The target is a helix-turn-helix transcriptional regulator from Sphingobacteriaceae, possibly a single domain of that protein. Its binding site combines hydrophobic helical surfaces with charged residues and exposed loops.

Target sequence: MAKKSIPADKEDEELLRRFAARVKALRKAQGFPDYEDFANARGLNRSQYGRYERGVSDIRLTTLLKVIRGLGVTPAEFFSEGFDAPG

Starting design, a 92-residue minibinder: NIEKKLKRYLYFFFSFLTRLVDNDDLDDEDEEEIRRRLRRARRALARAIRRLIARAGDDDEDRRAVRALRRRFERAIDQIFALLFAFVRRRA

In silico complex, binder last:
Amino acid sequence: MAKKSIPADKEDEELLRRFAARVKALRKAQGFPDYEDFANARGLNRSQYGRYERGVSDIRLTTLLKVIRGLGVTPAEFFSEGFDAPG
Amino acid sequence: NIEKKLKRYLYFFFSFLTRLVDNDDLDDEDEEEIRRRLRRARRALARAIRRLIARAGDDDEDRRAVRALRRRFERAIDQIFALLFAFVRRRA
Repeated sequence: MAKKSIPADKEDEELLRRFAARVKALRKAQGFPDYEDFANARGLNRSQYGRYERGVSDIRLTTLLKVIRGLGVTPAEFFSEGFDAPG
Repeated sequence: NIEKKLKRYLYFFFSFLTRLVDNDDLDDEDEEEIRRRLRRARRALARAIRRLIARAGDDDEDRRAVRALRRRFERAIDQIFALLFAFVRRRA
């Protein structure tokens, strides 16, 4: 059997997974346990938003800005989580 | 250790943004501008991490120093996104 070693594809999957985890965490922090309710409340497409949270879809810049705004954070806040995590 | 954690966050941020820029429909000049800004910011932050570690002498978890570095990272994010916001708005 061939060894599966696709570093670029694996890094892409990791990036999408980390993005999805951050989005889901911030949604829950906003008090929305259901991602469909969140998407509806923020005017986002439910099906596409669900794919972002599952880490299986790329996101365009215009949509990213809408998602970050809907999560109630700045881009800096979105991307800086964990910098000062306890040791 | 703190150095490994900080390098991982820089890698995630810059790789994610590079992927977005590569896959977006920004014009070529806007893409090149953002890529230049990303490379510059990545190099500057890498230097700042090295200075932090050198001052501490080992794997230091000095919260004040980490917080200062976080603020530098946040400023870089804000600058990059201000440009992205302007580019997207011009095309809308």

Every structure and binding effect described here is computed, not measured. Each candidate is compared with the parent sequence, the best design up to that point.

## Candidate 1

Problem: What does F12E+F73W+V88T do across the binder's first and third helices?

Solution: It is predicted to be severely damaging. In the parent sequence, Phe12 packs against target Leu15 and Arg18, Phe73 against target Ser80 and Phe83, and Val88 against target Thr62. The candidate has no reliable binding pose. Added charge, bulk or polarity could each disturb this packing, but their effects cannot be separated.

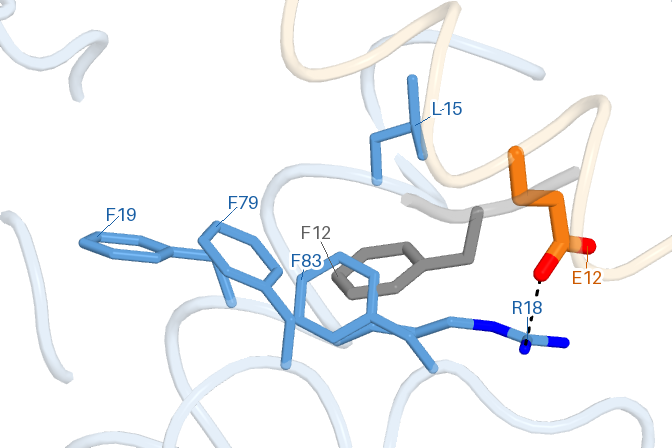
F12E near target Leu15, Arg18 and Phe83, with the old side chain gray, the new one orange and target residues blue. Throughout, dashed lines are the polar contacts of just the one model drawn; only those that persist from model to model count as bonds in the text.

## Candidate 2

Problem: How does the binder respond to F12P+D24E+V66A?

Solution: The combination is predicted to impair binding, and its placement is uncertain. Proline may distort the first helix, glutamate lengthens a loop side chain that touches target Leu61, and alanine shortens one that touches target Asp84. Any of these could contribute.

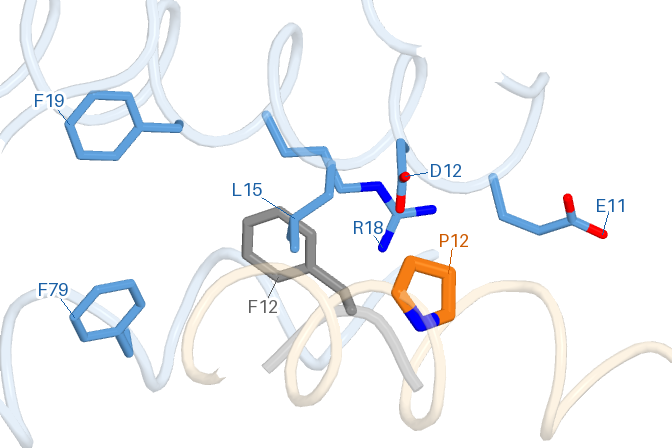
F12P beside target Leu15, Arg18 and Phe19.

## Candidate 3

Problem: What happens with D24V alone, in the loop after the binder's first helix?

Solution: This change is predicted to impair binding greatly. Binder Asp24 rests against target Leu61 and hydrogen-bonds to its backbone. Valine's side chain cannot make that bond, which may explain why no dependable pose emerges.

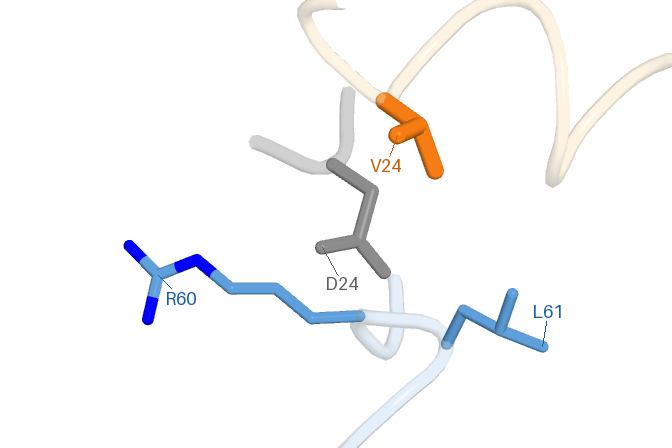
D24V next to target Arg60 and Leu61.

## Candidate 4

Problem: How does D24K fare at the same position?

Solution: Lysine is also predicted to be severely damaging, with no convincing pose. Its side chain cannot accept a hydrogen bond from the target backbone, and it brings positive charge near target Arg60. Together, the two single changes suggest that this spot needs an acceptor such as aspartate.

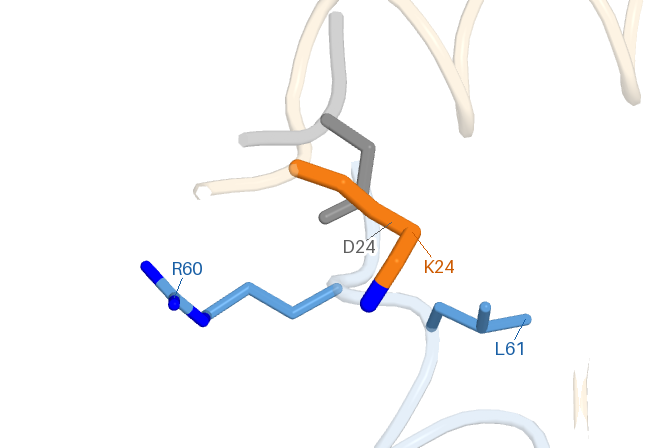
D24K with target Arg60 and Leu61.

## Candidate 5

Problem: What follows from S15E, in the binder's first helix?

Solution: The change is predicted to be damaging. Binder Ser15 sits against target Leu15, where a longer, charged side chain plausibly fits poorly. Without a trustworthy pose, that remains an inference.

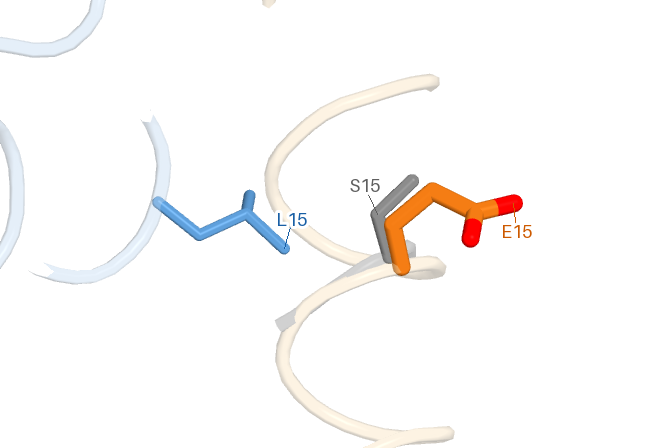
S15E facing target Leu15.

## Candidate 6

Problem: What is the effect of K5R+R8I+F12N, all in the binder's first helix?

Solution: The set is predicted to improve binding and becomes the parent sequence. Binder positions 5 and 8 previously only grazed the target. Now Arg5 forms a salt bridge with target Asp84, and Ile8 packs along target Asp84, Ala85 and Pro86. Binder Asn12 keeps phenylalanine's contact with target Leu15 and adds a hydrogen bond to the backbone of target Phe83.

The pose shifts as well: binder Asp78 gains a hydrogen bond to the backbone of target Ala76, while binder Leu6 and Val66 lose contacts. A better grip on the target's C-terminal loop may explain the gain, though no single change can take the credit.

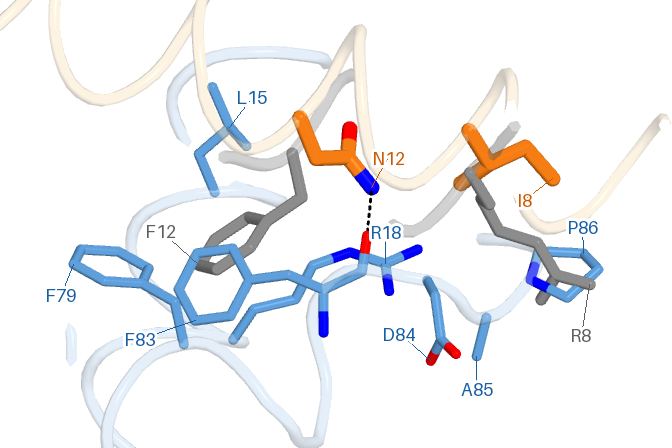
F12N and R8I near target Leu15, Phe83, Asp84, Ala85 and Pro86.

## Candidate 7

Problem: Where does R5F+I8N+R19N leave the binder's first helix?

Solution: It is predicted to impair binding sharply. Binder Phe5 still touches target Asp84 but cannot pair with its charge, and of the loop residues Ile8 covered, Asn8 keeps only target Ala85. Binder Asn19 hydrogen-bonds to target Asp12, replacing arginine's salt bridges to target Asp12 and Asp58. Binder Arg70 also loses its salt bridge to target Asp84. This broad loss of charge pairing probably contributes.

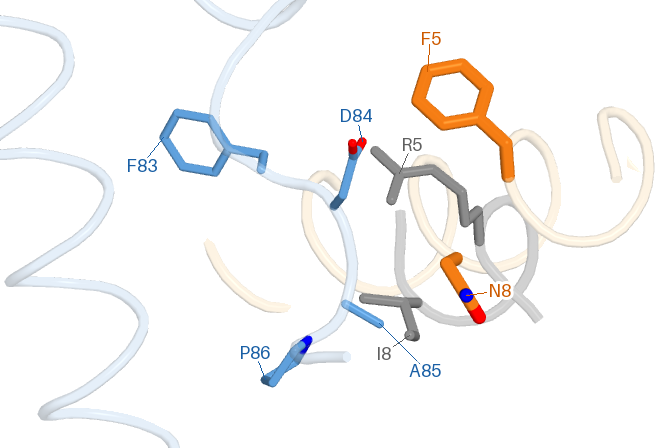
I8N and R5F along target Phe83, Asp84, Ala85 and Pro86.

## Candidate 8

Problem: What does F16S+F81Y do, with a change in each of the binder's contacting helices?

Solution: The pair is predicted to be highly damaging. Binder Phe16 normally meets target Phe19, Phe79 and Phe83, while binder Phe81 meets target Leu64, Pro75 and Phe79. Serine removes a ring, and tyrosine brings a hydroxyl into nonpolar surroundings. Either could explain the lack of a reliable pose.

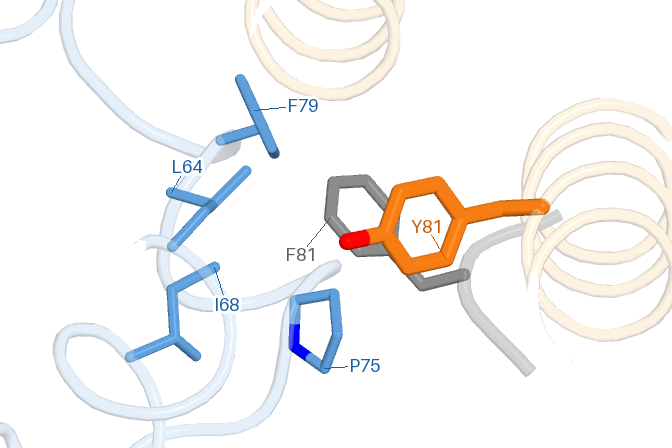
F81Y, laid onto the earlier design's pose, among target Leu64, Ile68, Pro75 and Phe79.

## Candidate 9

Problem: How does D78Y+F81L affect the binder's third helix?

Solution: A large impairment of binding is predicted, and the pose is unresolved. Tyrosine replaces the binder aspartate that hydrogen-bonds to the backbone of target Ala76. Leucine keeps binder position 81 hydrophobic but may fill the space by target Phe79 less well. Neither change is tested alone.

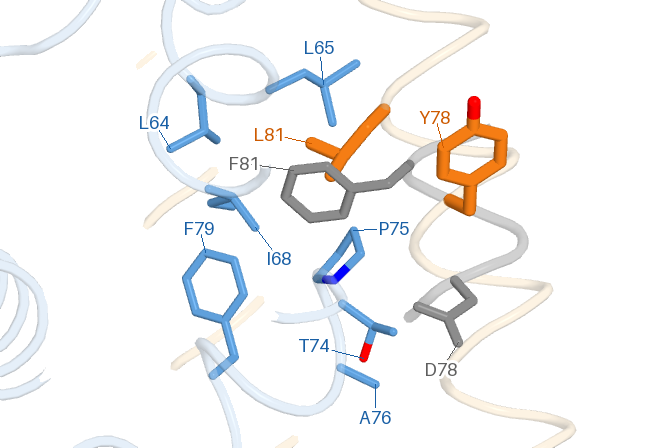
F81L and D78Y near target Leu64, Pro75, Ala76 and Phe79.

## Candidate 10

Problem: What comes of L20V, late in the binder's first helix?

Solution: Valine is predicted to be advantageous and is carried forward. Binder Leu20 touched target Ile59, Arg60 and Leu61, whereas Val20 packs against target Leu61 and Leu64. Binder Phe16 now also reaches target Leu64, and binder Phe81 reaches target Ile68. The shorter side chain seems to let both rings settle further into the hydrophobic surface.

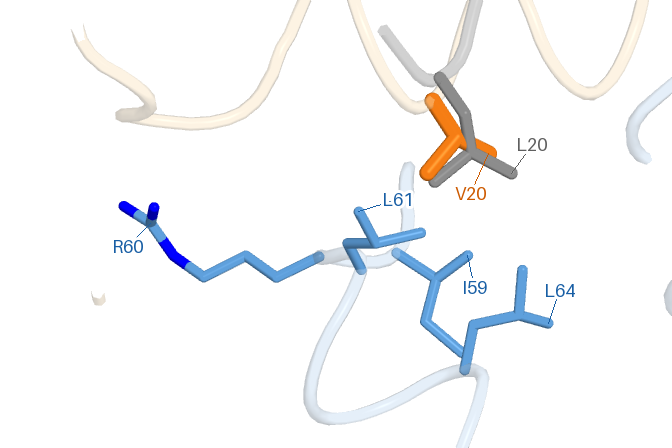
L20V beside target Ile59, Arg60, Leu61 and Leu64.

## Candidate 11

Problem: How does Y9I play out in the binder's first helix?

Solution: Isoleucine here is predicted to impair binding. Binder Tyr9 spans target Phe79, Phe83 and Asp84, but Ile9 retains only Asp84. Binder Arg70 loses its salt bridge to that aspartate too. New contacts from binder Asn23 and Asp24 to target Asp58 and Arg60, respectively, apparently do not compensate.

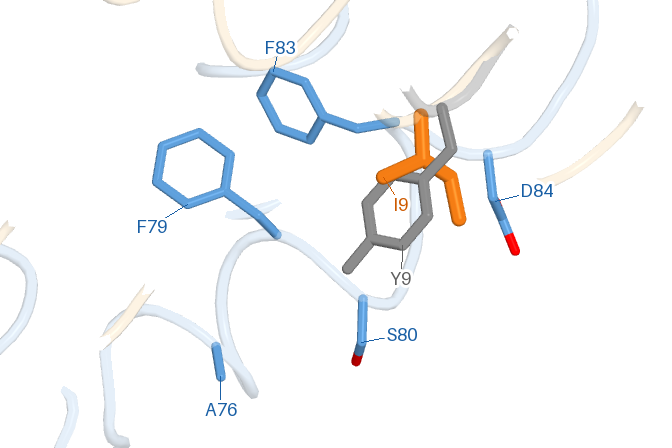
Y9I near target Phe79, Phe83 and Asp84.

## Candidate 12

Problem: What should we expect from K4R+F16I+D24E, in the binder's first helix and the following loop?

Solution: These changes are predicted to be strongly damaging, leaving no credible pose. Binder Lys4 has no lasting target contact, so suspicion falls on the others. Isoleucine may not cover the patch that binder Phe16 fills among target Leu15, Phe19, Leu64, Phe79 and Phe83. Glutamate keeps the charge of binder Asp24 but may be too long to bond with the backbone of target Leu61.

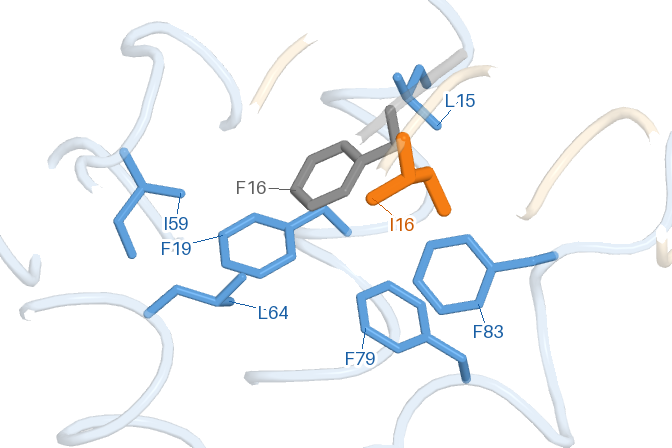
F16I among target Leu15, Phe19, Leu64, Phe79 and Phe83.

## Candidate 13

Problem: What does I8R+E74A do, restoring the binder's original residue 8 while changing its third helix?

Solution: The pair is predicted to improve binding and forms the new parent sequence. Binder Arg8 keeps isoleucine's packing along target Asp84, Ala85 and Pro86 and adds hydrogen bonds to the backbone of Asp84 and Ala85. Binder Ala74 only brushes target Ala76, which glutamate packed against. The new bonds are a plausible cause, although the changes are not separated. Arginine hardly reached the target in the starting design, so its role appears to depend on the shifted pose.

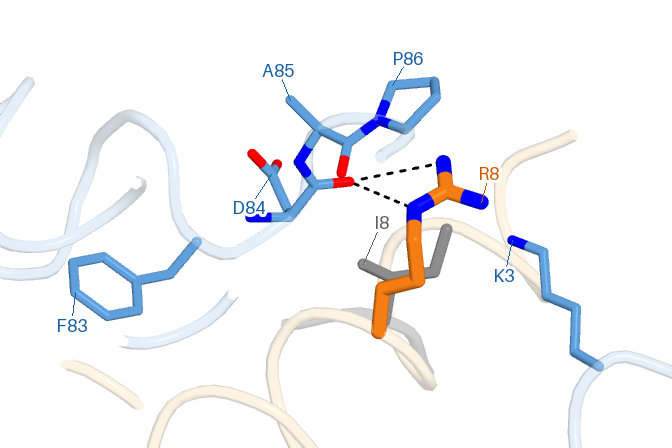
I8R beside target Asp84, Ala85 and Pro86.

## Candidate 14

Problem: How does the binder take N23Q+V88L?

Solution: The pair is predicted to be tolerated, with no clear gain, and the parent sequence stays. Binder Gln23 hydrogen-bonds to target Asp58, which asparagine scarcely reached. Binder Leu88 touches target Leu61, Thr62 and Leu65 just as valine did, and binder Phe85 gains contact with target Arg69. Extra contacts do not necessarily raise predicted affinity.

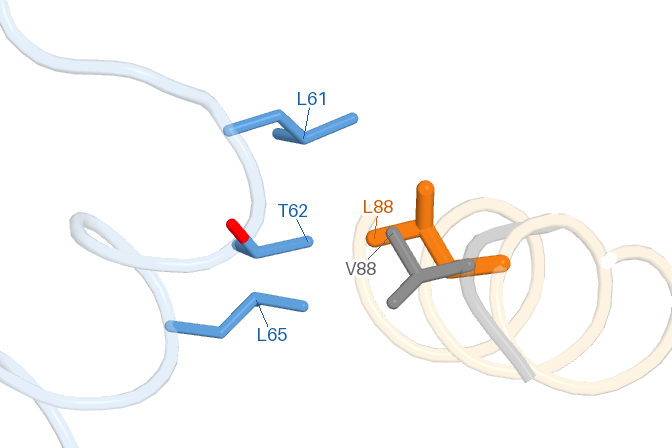
V88L against target Leu61, Thr62 and Leu65.

## Candidate 15

Problem: What is the result of Y9G+N23Q+F85Y?

Solution: Predicted binding is essentially unchanged, and the changes are not kept. Binder Gly9 gives up most of tyrosine's packing and its hydrogen bond to the backbone of target Phe79. Binder Arg8 loses its bond to target Ala85 and lies near the like-charged target Arg18. Meanwhile, binder Gln23 again bonds to target Asp58, and binder Tyr85 keeps phenylalanine's contact with target Leu65.

The contacts do not readily explain why glycine is tolerated when isoleucine was not. The accompanying changes may compensate, but Tyr9 cannot be called essential.

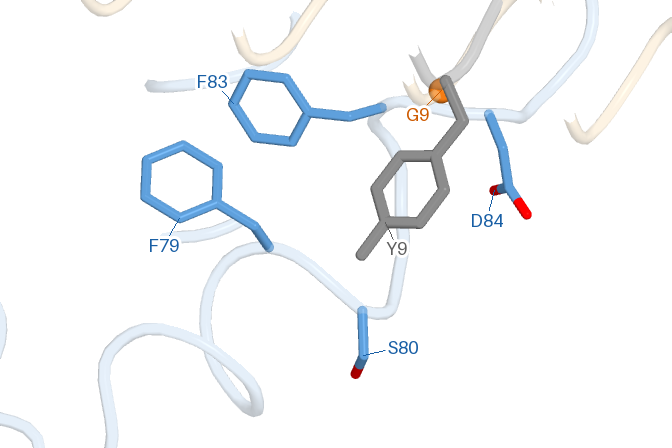
Y9G near target Phe79, Phe83 and Asp84.

## Candidate 16

Problem: What does F13T do in the binder's first helix?

Solution: It is predicted to be damaging. Binder Thr13 still touches target Phe79, and binder Leu17 now does too, but binder Phe16 loses target Leu64. A small polar side chain probably supports this hydrophobic cluster less well than a ring.

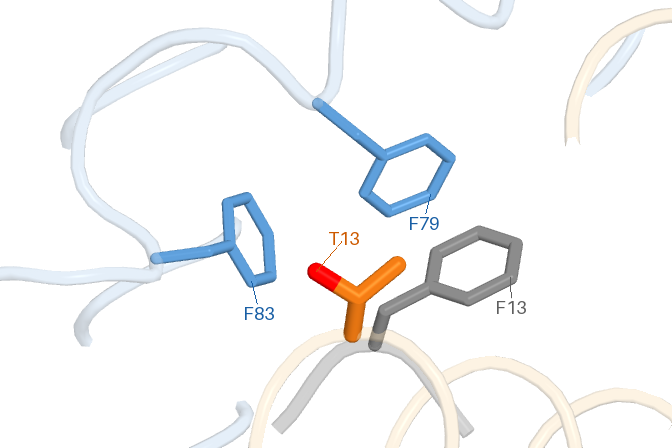
F13T beside target Phe79 and Phe83.

## What the target wants

Candidate 13 is the best design overall, and is predicted to bind far better than the starting design. It carries K5R+F12N+L20V+E74A, with Arg8 restored.

Final design: NIEKRLKRYLYNFFSFLTRVVDNDDLDDEDEEEIRRRLRRARRALARAIRRLIARAGDDDEDRRAVRALRRRFARAIDQIFALLFAFVRRRA

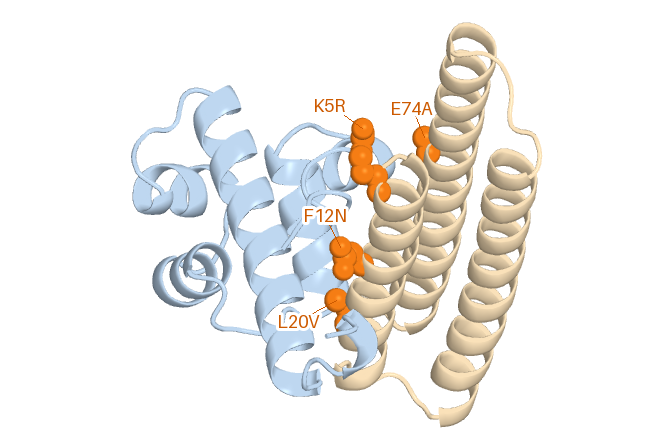
The final complex, with the target pale blue, the binder pale orange and side chains that differ from the start as orange spheres.

The predictions favor a hydrophobic center, with binder Phe13, Phe16 and Phe81 gathered around target Phe79 and the compact Val20 against target Leu61 and Leu64. The evidence is most direct for binder positions 13 and 20, since 16 and 81 change only in combinations.

Around that center, they favor polar side chains that reach the target backbone: binder Asp24 for target Leu61, Asn12 for target Phe83, Arg8 for target Asp84 and Ala85, and Asp78 for target Ala76. Of these, only Asp24 is tested alone. Positive charges suit the target's aspartates, with binder Arg19 pairing with Asp12 and Asp58, and binder Arg5 and Arg70 with Asp84. Binder positions 23, 85 and 88 appear to allow conservative changes.

The predictions argue against valine or lysine at binder position 24, glutamate at 15, isoleucine at 9 and threonine at 13. They also disfavor combinations that replace the central phenylalanines or strip away the salt bridges.